User: The target is a putative quinol monooxygenase from Undibacterium arcticum.

Target sequence: MNKFVLLVEFQVKPDDLTQFMDLVNANAHASVADEPGCLQFDVMQTLDDPCKVVLYEVYASENAFKEHMAMPHTQSFLAAGKPLVSGQKGLPMSRKAAPPIKHG

Starting nanobody, numbered sequentially: EVQLVESGGGVVQPGGSLRLSCVASRILSRFNVMAWYRQTPGNQRDWLATIFGDGDTYYADSVKGRFTVSRDNAKNTVYLQMNSLRPEDTALYYCRDVLDDYWGQGTLVTVSS

Computed backbone of the complex, before any changes:
Amino acid sequence: MNKFVLLVEFQVKPDDLTQFMDLVNANAHASVADEPGCLQFDVMQTLDDPCKVVLYEVYASENAFKEHMAMPHTQSFLAAGKPLVSGQKGLPMSRKAAPPIKHG
Amino acid sequence: EVQLVESGGGVVQPGGSLRLSCVASRILSRFNVMAWYRQTPGNQRDWLATIFGDGDTYYADSVKGRFTVSRDNAKNTVYLQMNSLRPEDTALYYCRDVLDDYWGQGTLVTVSS
């Protein structure tokens, strides 16, 4: 079963990083809590540039991703986050393999 | 880089209709997510409608039944048909390429008697 995956990369304005992280973390929490089709929503910062924030989002299907895009919490984040970033790029993908996760 | 240009805004009486257009400078992919927003002064941009590359659409409750989003792939254009307009629909209207975060400059809609 191929899941629908979205990788999103943001370049966050340095003075706005704390505010942006608050907004994106709230959206990540709401997405997993309120959307049965949102299976995973990781928020990451690159090690060399903490203002480069990367989201790894896993949806049960393309339709689940479409439903996510229609949620009020998603649209609120997309509107509030826009002034805080200088760039954004999304990469939709199909997950072809997912070996079991080891827990440490 | 994608340029988005909105047009079709204007002044209309309550109950009237307008059709907004958003022309993109590049071919939009099947996985493209295009959306319409509006903004009043001092407020965040409010989401109105989304159209996916395969034509599926979603709407905010505030405009459902009155607004219709559509696309013409041959013209690389997304439309917002606005019917039964109300004074509270007065705003600057934007289209957006959601995944890559490109916005147009907006087109003004004024609904007044």

Reply: All structures and binding changes here are computed predictions, not measurements.

User: Does L99F/D101L hurt the binder's binding?

Reply: Yes, predicted binding falls sharply. In the binder's CDR3, L99 rests against target L6 and P92 and hydrogen-bonds through the backbone with Q88 and G90, while D101 forms a salt bridge with target K82. The mutant has no reliable modelled pose, so neither mutation can be singled out.

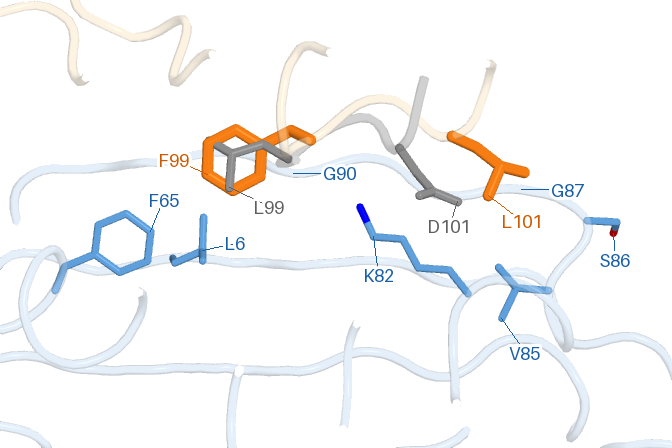
L99F/D101L near target L6, F65, K82 and G90, with old side chains gray, new ones orange and target residues blue. Dashes in these pictures mark polar contacts in a single prediction; the text goes by what most predictions agree on, which may be fewer bonds.

User: Does F52S/D100G bind more tightly than the starting design?

Reply: No, it is predicted to bind far more weakly. The binder's F52, in CDR2, covers F65, K66 and M69 on a target helix, and its D100, in CDR3, hydrogen-bonds to the backbone of target G90. The mutant gives up both the ring and the carboxylate, and cannot be placed with confidence.

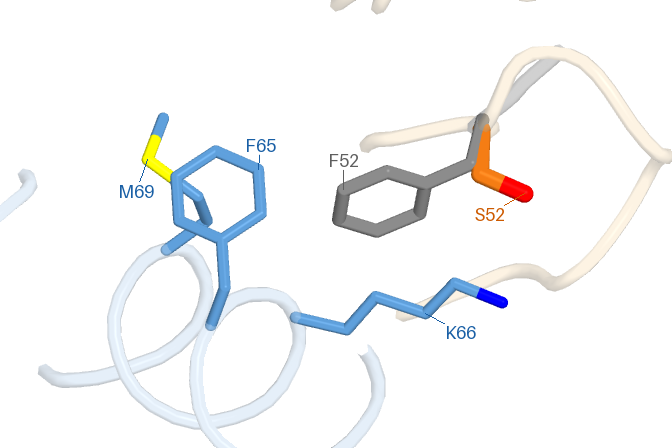
F52S, overlaid on the earlier design's pose, with target F65, K66 and M69.

User: Would Y58W bind less well than the starting design?

Reply: No, about as well, by the prediction. The binder's Y58, in CDR2, lies against target K66 and A70. Tryptophan keeps both and also reaches E67, but the extra surface seems to add little. The starting design stays.

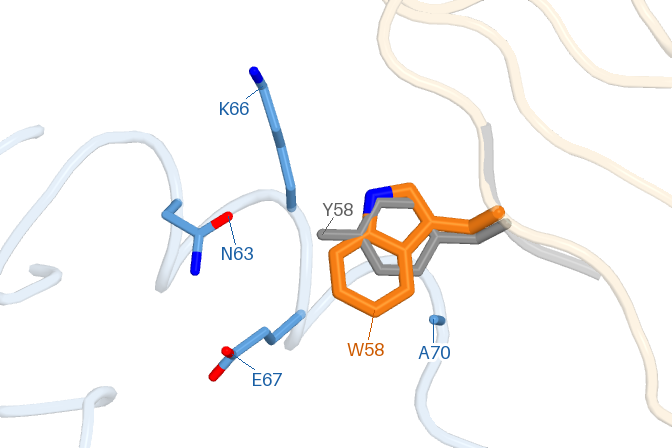
Y58W with target K66, E67 and A70.

User: Does F31H/R96I hurt binding?

Reply: No, predicted binding is essentially unchanged. In the binder's CDR1, histidine only grazes target P92, where F31 sat firmly. In CDR3, R96 brushed target L78, whereas isoleucine lies against K82. Binder Y37, V98 and D100 gain contacts, but D101 loses its salt bridge. Gains and losses may cancel, and neither mutation is kept.

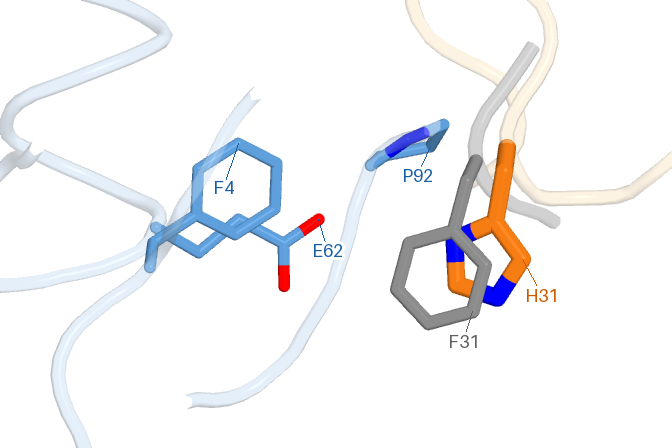
F31H with target F4, E62 and P92.

User: Does D54N bind more tightly than the starting design?

Reply: No, modelled binding is much weaker, and no dependable pose emerges. The binder's D54, in CDR2, forms a salt bridge with target K66 but also sits near the negative E62. Asparagine is similar in size and uncharged, which suggests that the attraction to K66 outweighs the repulsion.

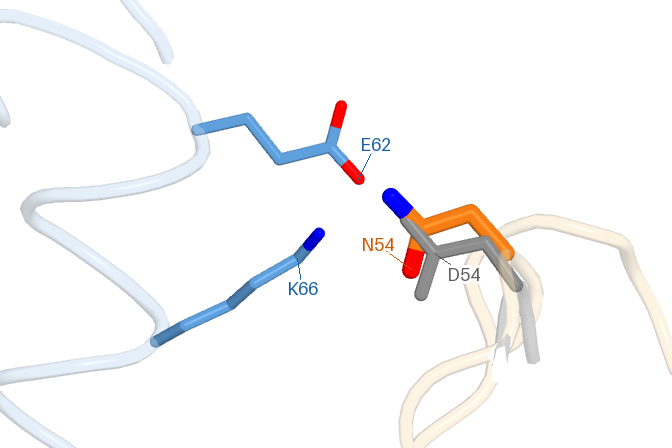
D54N with target E62 and K66.

User: Would D101G bind less well than the starting design?

Reply: No, it is expected to bind better, and it becomes the best design so far. The binder's D101 lay against target K82 and Q88 and formed a salt bridge with K82, while glycine hardly reaches Q88. Those losses don't explain the gain, though glycine may let CDR3 settle more comfortably.

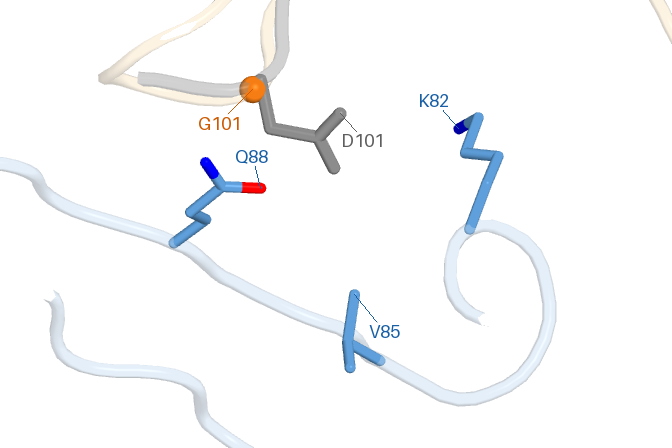
D101G with target K82, V85 and Q88.

User: Does F52S alone hurt the binding of this design?

Reply: Yes, predicted binding drops steeply, again with no trustworthy pose. Serine is too small and polar to replace the binder's ring against target F65, K66 and M69. This nonpolar contact looks like an anchor, and losing it could suffice to explain the F52S/D100G result.

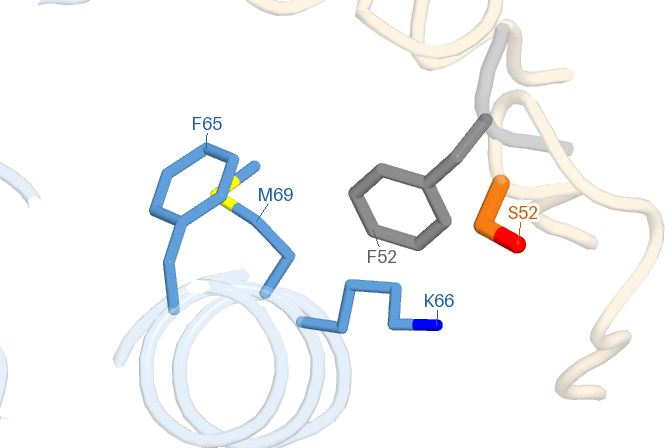
F52S with target F65, K66 and M69.

User: Does D100S bind more tightly than the best design so far?

Reply: No, it is predicted to be weaker. In this design, the binder's D100 forms a salt bridge with target K89 as well as its hydrogen bond to the G90 backbone. Serine makes neither, probably being too short, and only skims Q88. Binder R26 no longer sits near the like-charged K89, but that does not compensate.

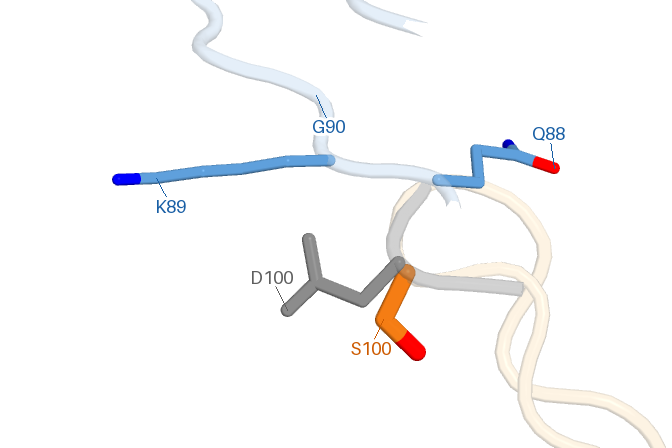
D100S with target Q88, K89 and G90.

User: Would Y58M/D100Y bind less well than the best design so far?

Reply: Yes, less well in the model. Methionine at binder position 58 keeps target A70 and trades K66 for M69. Tyrosine at 100 loses the bonds to target K89 and G90 and makes only glancing contact, while binder R96 gains contact with L78. The lost bonds are a plausible cause, as with D100S, but Y58M may contribute.

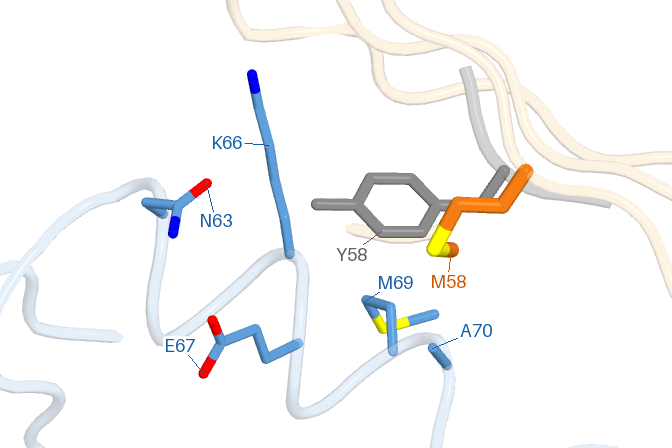
Y58M with target K66, M69 and A70.

User: Does Y58K hurt binding?

Reply: No, it is predicted to help, and it joins D101G in the best design so far. Like tyrosine, the binder's lysine lies along target K66 and A70, and it adds a salt bridge with E67, although binder V33 loses contact with F65. Tryptophan also reached E67 without benefit, so the complementary charge is the likely reason.

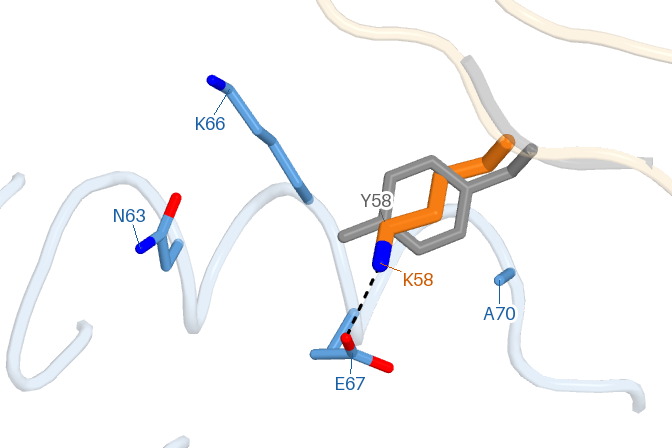
Y58K with target K66, E67 and A70.

User: Does L99I/G101L bind more tightly than the best design so far?

Reply: No, computed binding is far weaker. Isoleucine at binder position 99 keeps target L6 but loses P92 and the backbone-to-backbone hydrogen bond with G90. Leucine at 101 adds contact with target K82, V85 and Q88, while binder F52 loses F65. Either the branching of isoleucine near its backbone or the bulk at 101 could disturb how CDR3 meets the target strand.

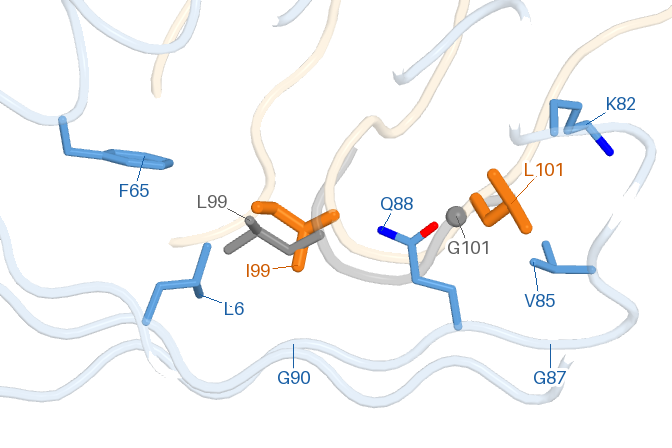
L99I/G101L with target L6, K82, V85, Q88 and G90.

User: Would D56V bind less well than the best design so far?

Reply: Yes, the prediction is weaker binding. The binder's D56, in CDR2, both touches target K66 and forms a salt bridge with it. Valine keeps the contact without the charge, so K66 appears to favor an acidic partner here, as at position 54.

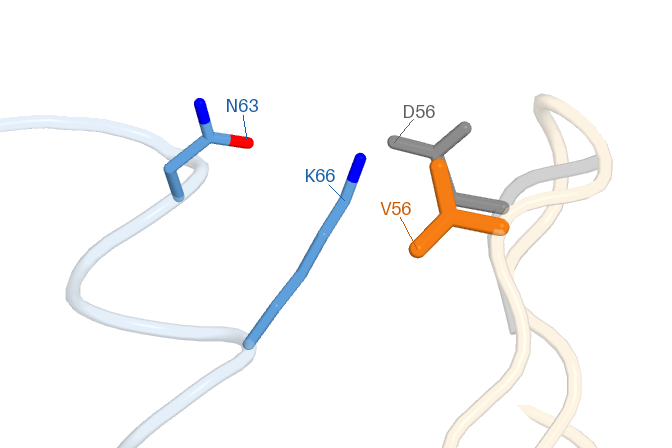
D56V with target N63 and K66.

User: Does D100G/G101D hurt binding?

Reply: Yes, severely in the model. Glycine at binder position 100 loses the hydrogen bond to target G90. The restored D101 touches Q88 without regaining its K82 salt bridge, and binder L99 loses its backbone hydrogen bond to Q88. Shifting the aspartate along by one seems to loosen CDR3's hold, though the two effects can't be separated.

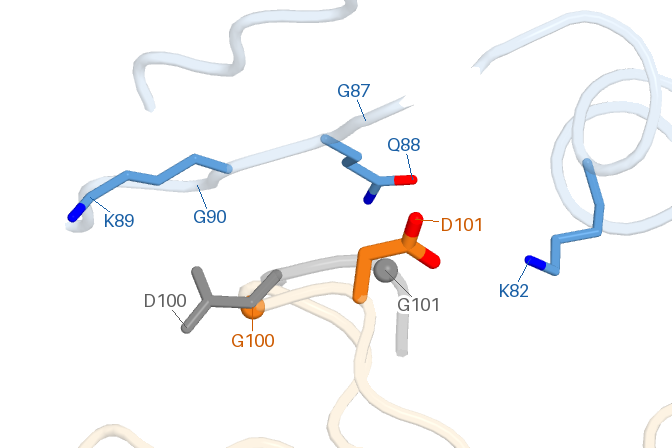
D100G/G101D with target K82, Q88, K89 and G90.

User: Does S29G/R96D bind more tightly than the best design so far?

Reply: Yes, it is predicted to bind much more tightly, and it is now the best design so far. The binder's R96 only brushed target L78 and Q88, whereas aspartate forms a salt bridge with K82. Binder F31 gains contact with target F4, and V33 regains F65. The charge reversal is a plausible cause, but S29G could help by reshaping CDR1, even though neither serine nor glycine touches the target steadily.

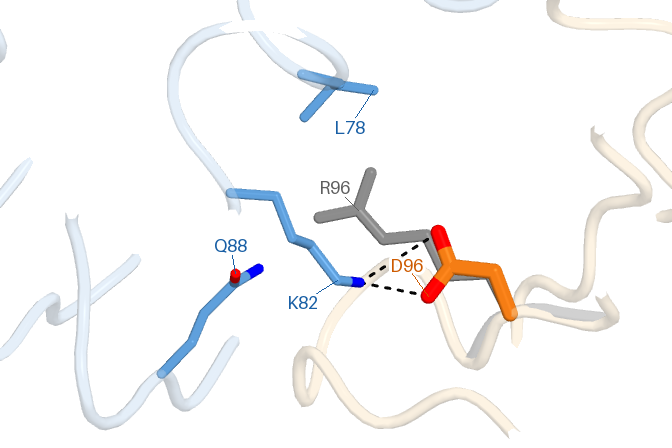
R96D with target L78, K82 and Q88.

User: Would F52Y bind less well than this design?

Reply: Yes, it is expected to bind less well. The binder's tyrosine keeps target K66 but loses F65 and M69. The added hydroxyl probably fits poorly on this nonpolar patch and shifts the ring.

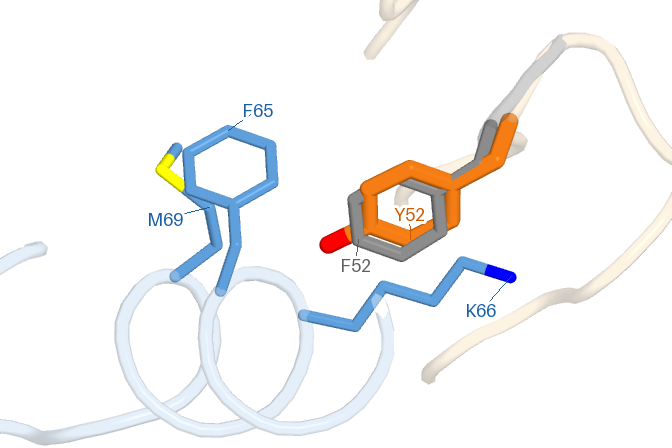
F52Y with target F65, K66 and M69.

User: Does T50N/L99Y hurt binding?

Reply: Yes, the predicted loss is large. In the binder's CDR2, T50 scarcely met target Q75, while asparagine hydrogen-bonds to the M69 backbone. Tyrosine at 99 keeps L6, P92 and the backbone pairing with G90 and reaches F65, but loses the Q88 hydrogen bond. Binder F31 and V98 gain contacts, yet F52 loses F65 and D100 loses its G90 bond. The new contacts may displace more useful ones, with either mutation responsible.

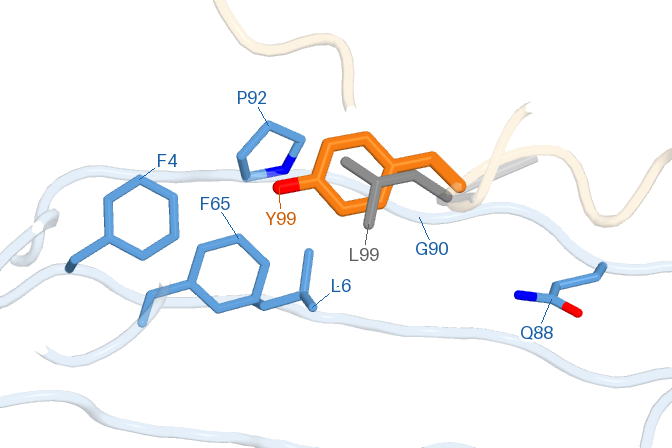
L99Y with target L6, F65, Q88, G90 and P92.

User: Does D100N bind more tightly than the best design so far?

Reply: No, predicted binding is essentially unchanged, so the mutation is not kept. The binder's D100 has no K89 salt bridge in this design, and asparagine preserves its hydrogen bond to the target G90 backbone. Set beside D100S, this suggests that the bond matters more than the charge.

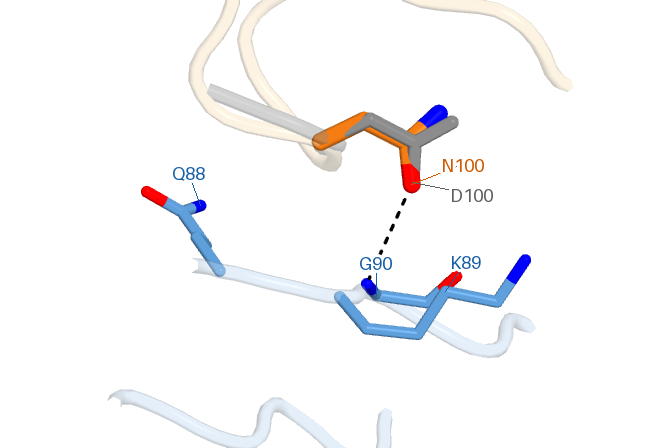
D100N with target Q88, K89 and G90.

User: Which design is best overall, and what does this target want from a binder?

Reply: The best is S29G/Y58K/R96D/D101G, which has a confidently modelled interface and is predicted to bind far better than the starting design.

Final sequence: EVQLVESGGGVVQPGGSLRLSCVASRILGRFNVMAWYRQTPGNQRDWLATIFGDGDTKYADSVKGRFTVSRDNAKNTVYLQMNSLRPEDTALYYCDDVLDGYWGQGTLVTVSS

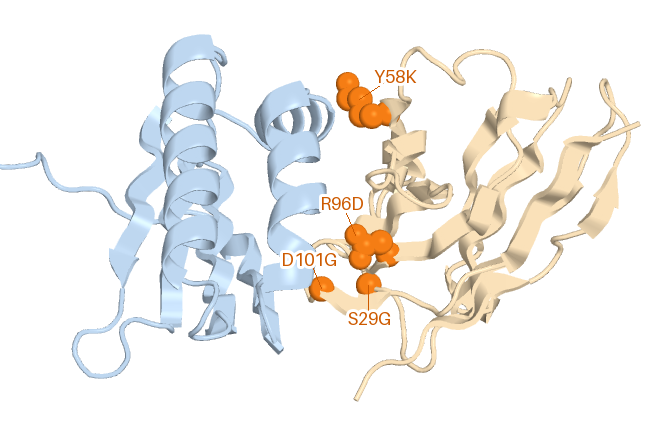
The whole final complex, with the target pale blue, the binder pale orange and the side chains that differ from the start as orange spheres.

Against the target helix carrying F65, K66 and M69, the predictions favor phenylalanine at binder position 52, over both serine and tyrosine. Around it they favor matched charges: aspartates at 54 and 56 for target K66, and lysine at 58 for target E67.

In the binder's CDR3, they favor aspartate at 96 facing target K82, though it appears only together with S29G. Leucine at 99 fits against target L6 and P92 while bonding through the backbone to Q88 and G90. Every replacement there fares far worse, but always alongside a second mutation. Position 100 suits aspartate or asparagine, which bond to the target G90 backbone, and position 101 does best as glycine.

The predictions argue against neutralizing the binder's partners for K66, disturbing its F52, or giving up hydrogen bonds along the target's Q88 to G90 strand in exchange for more bulk.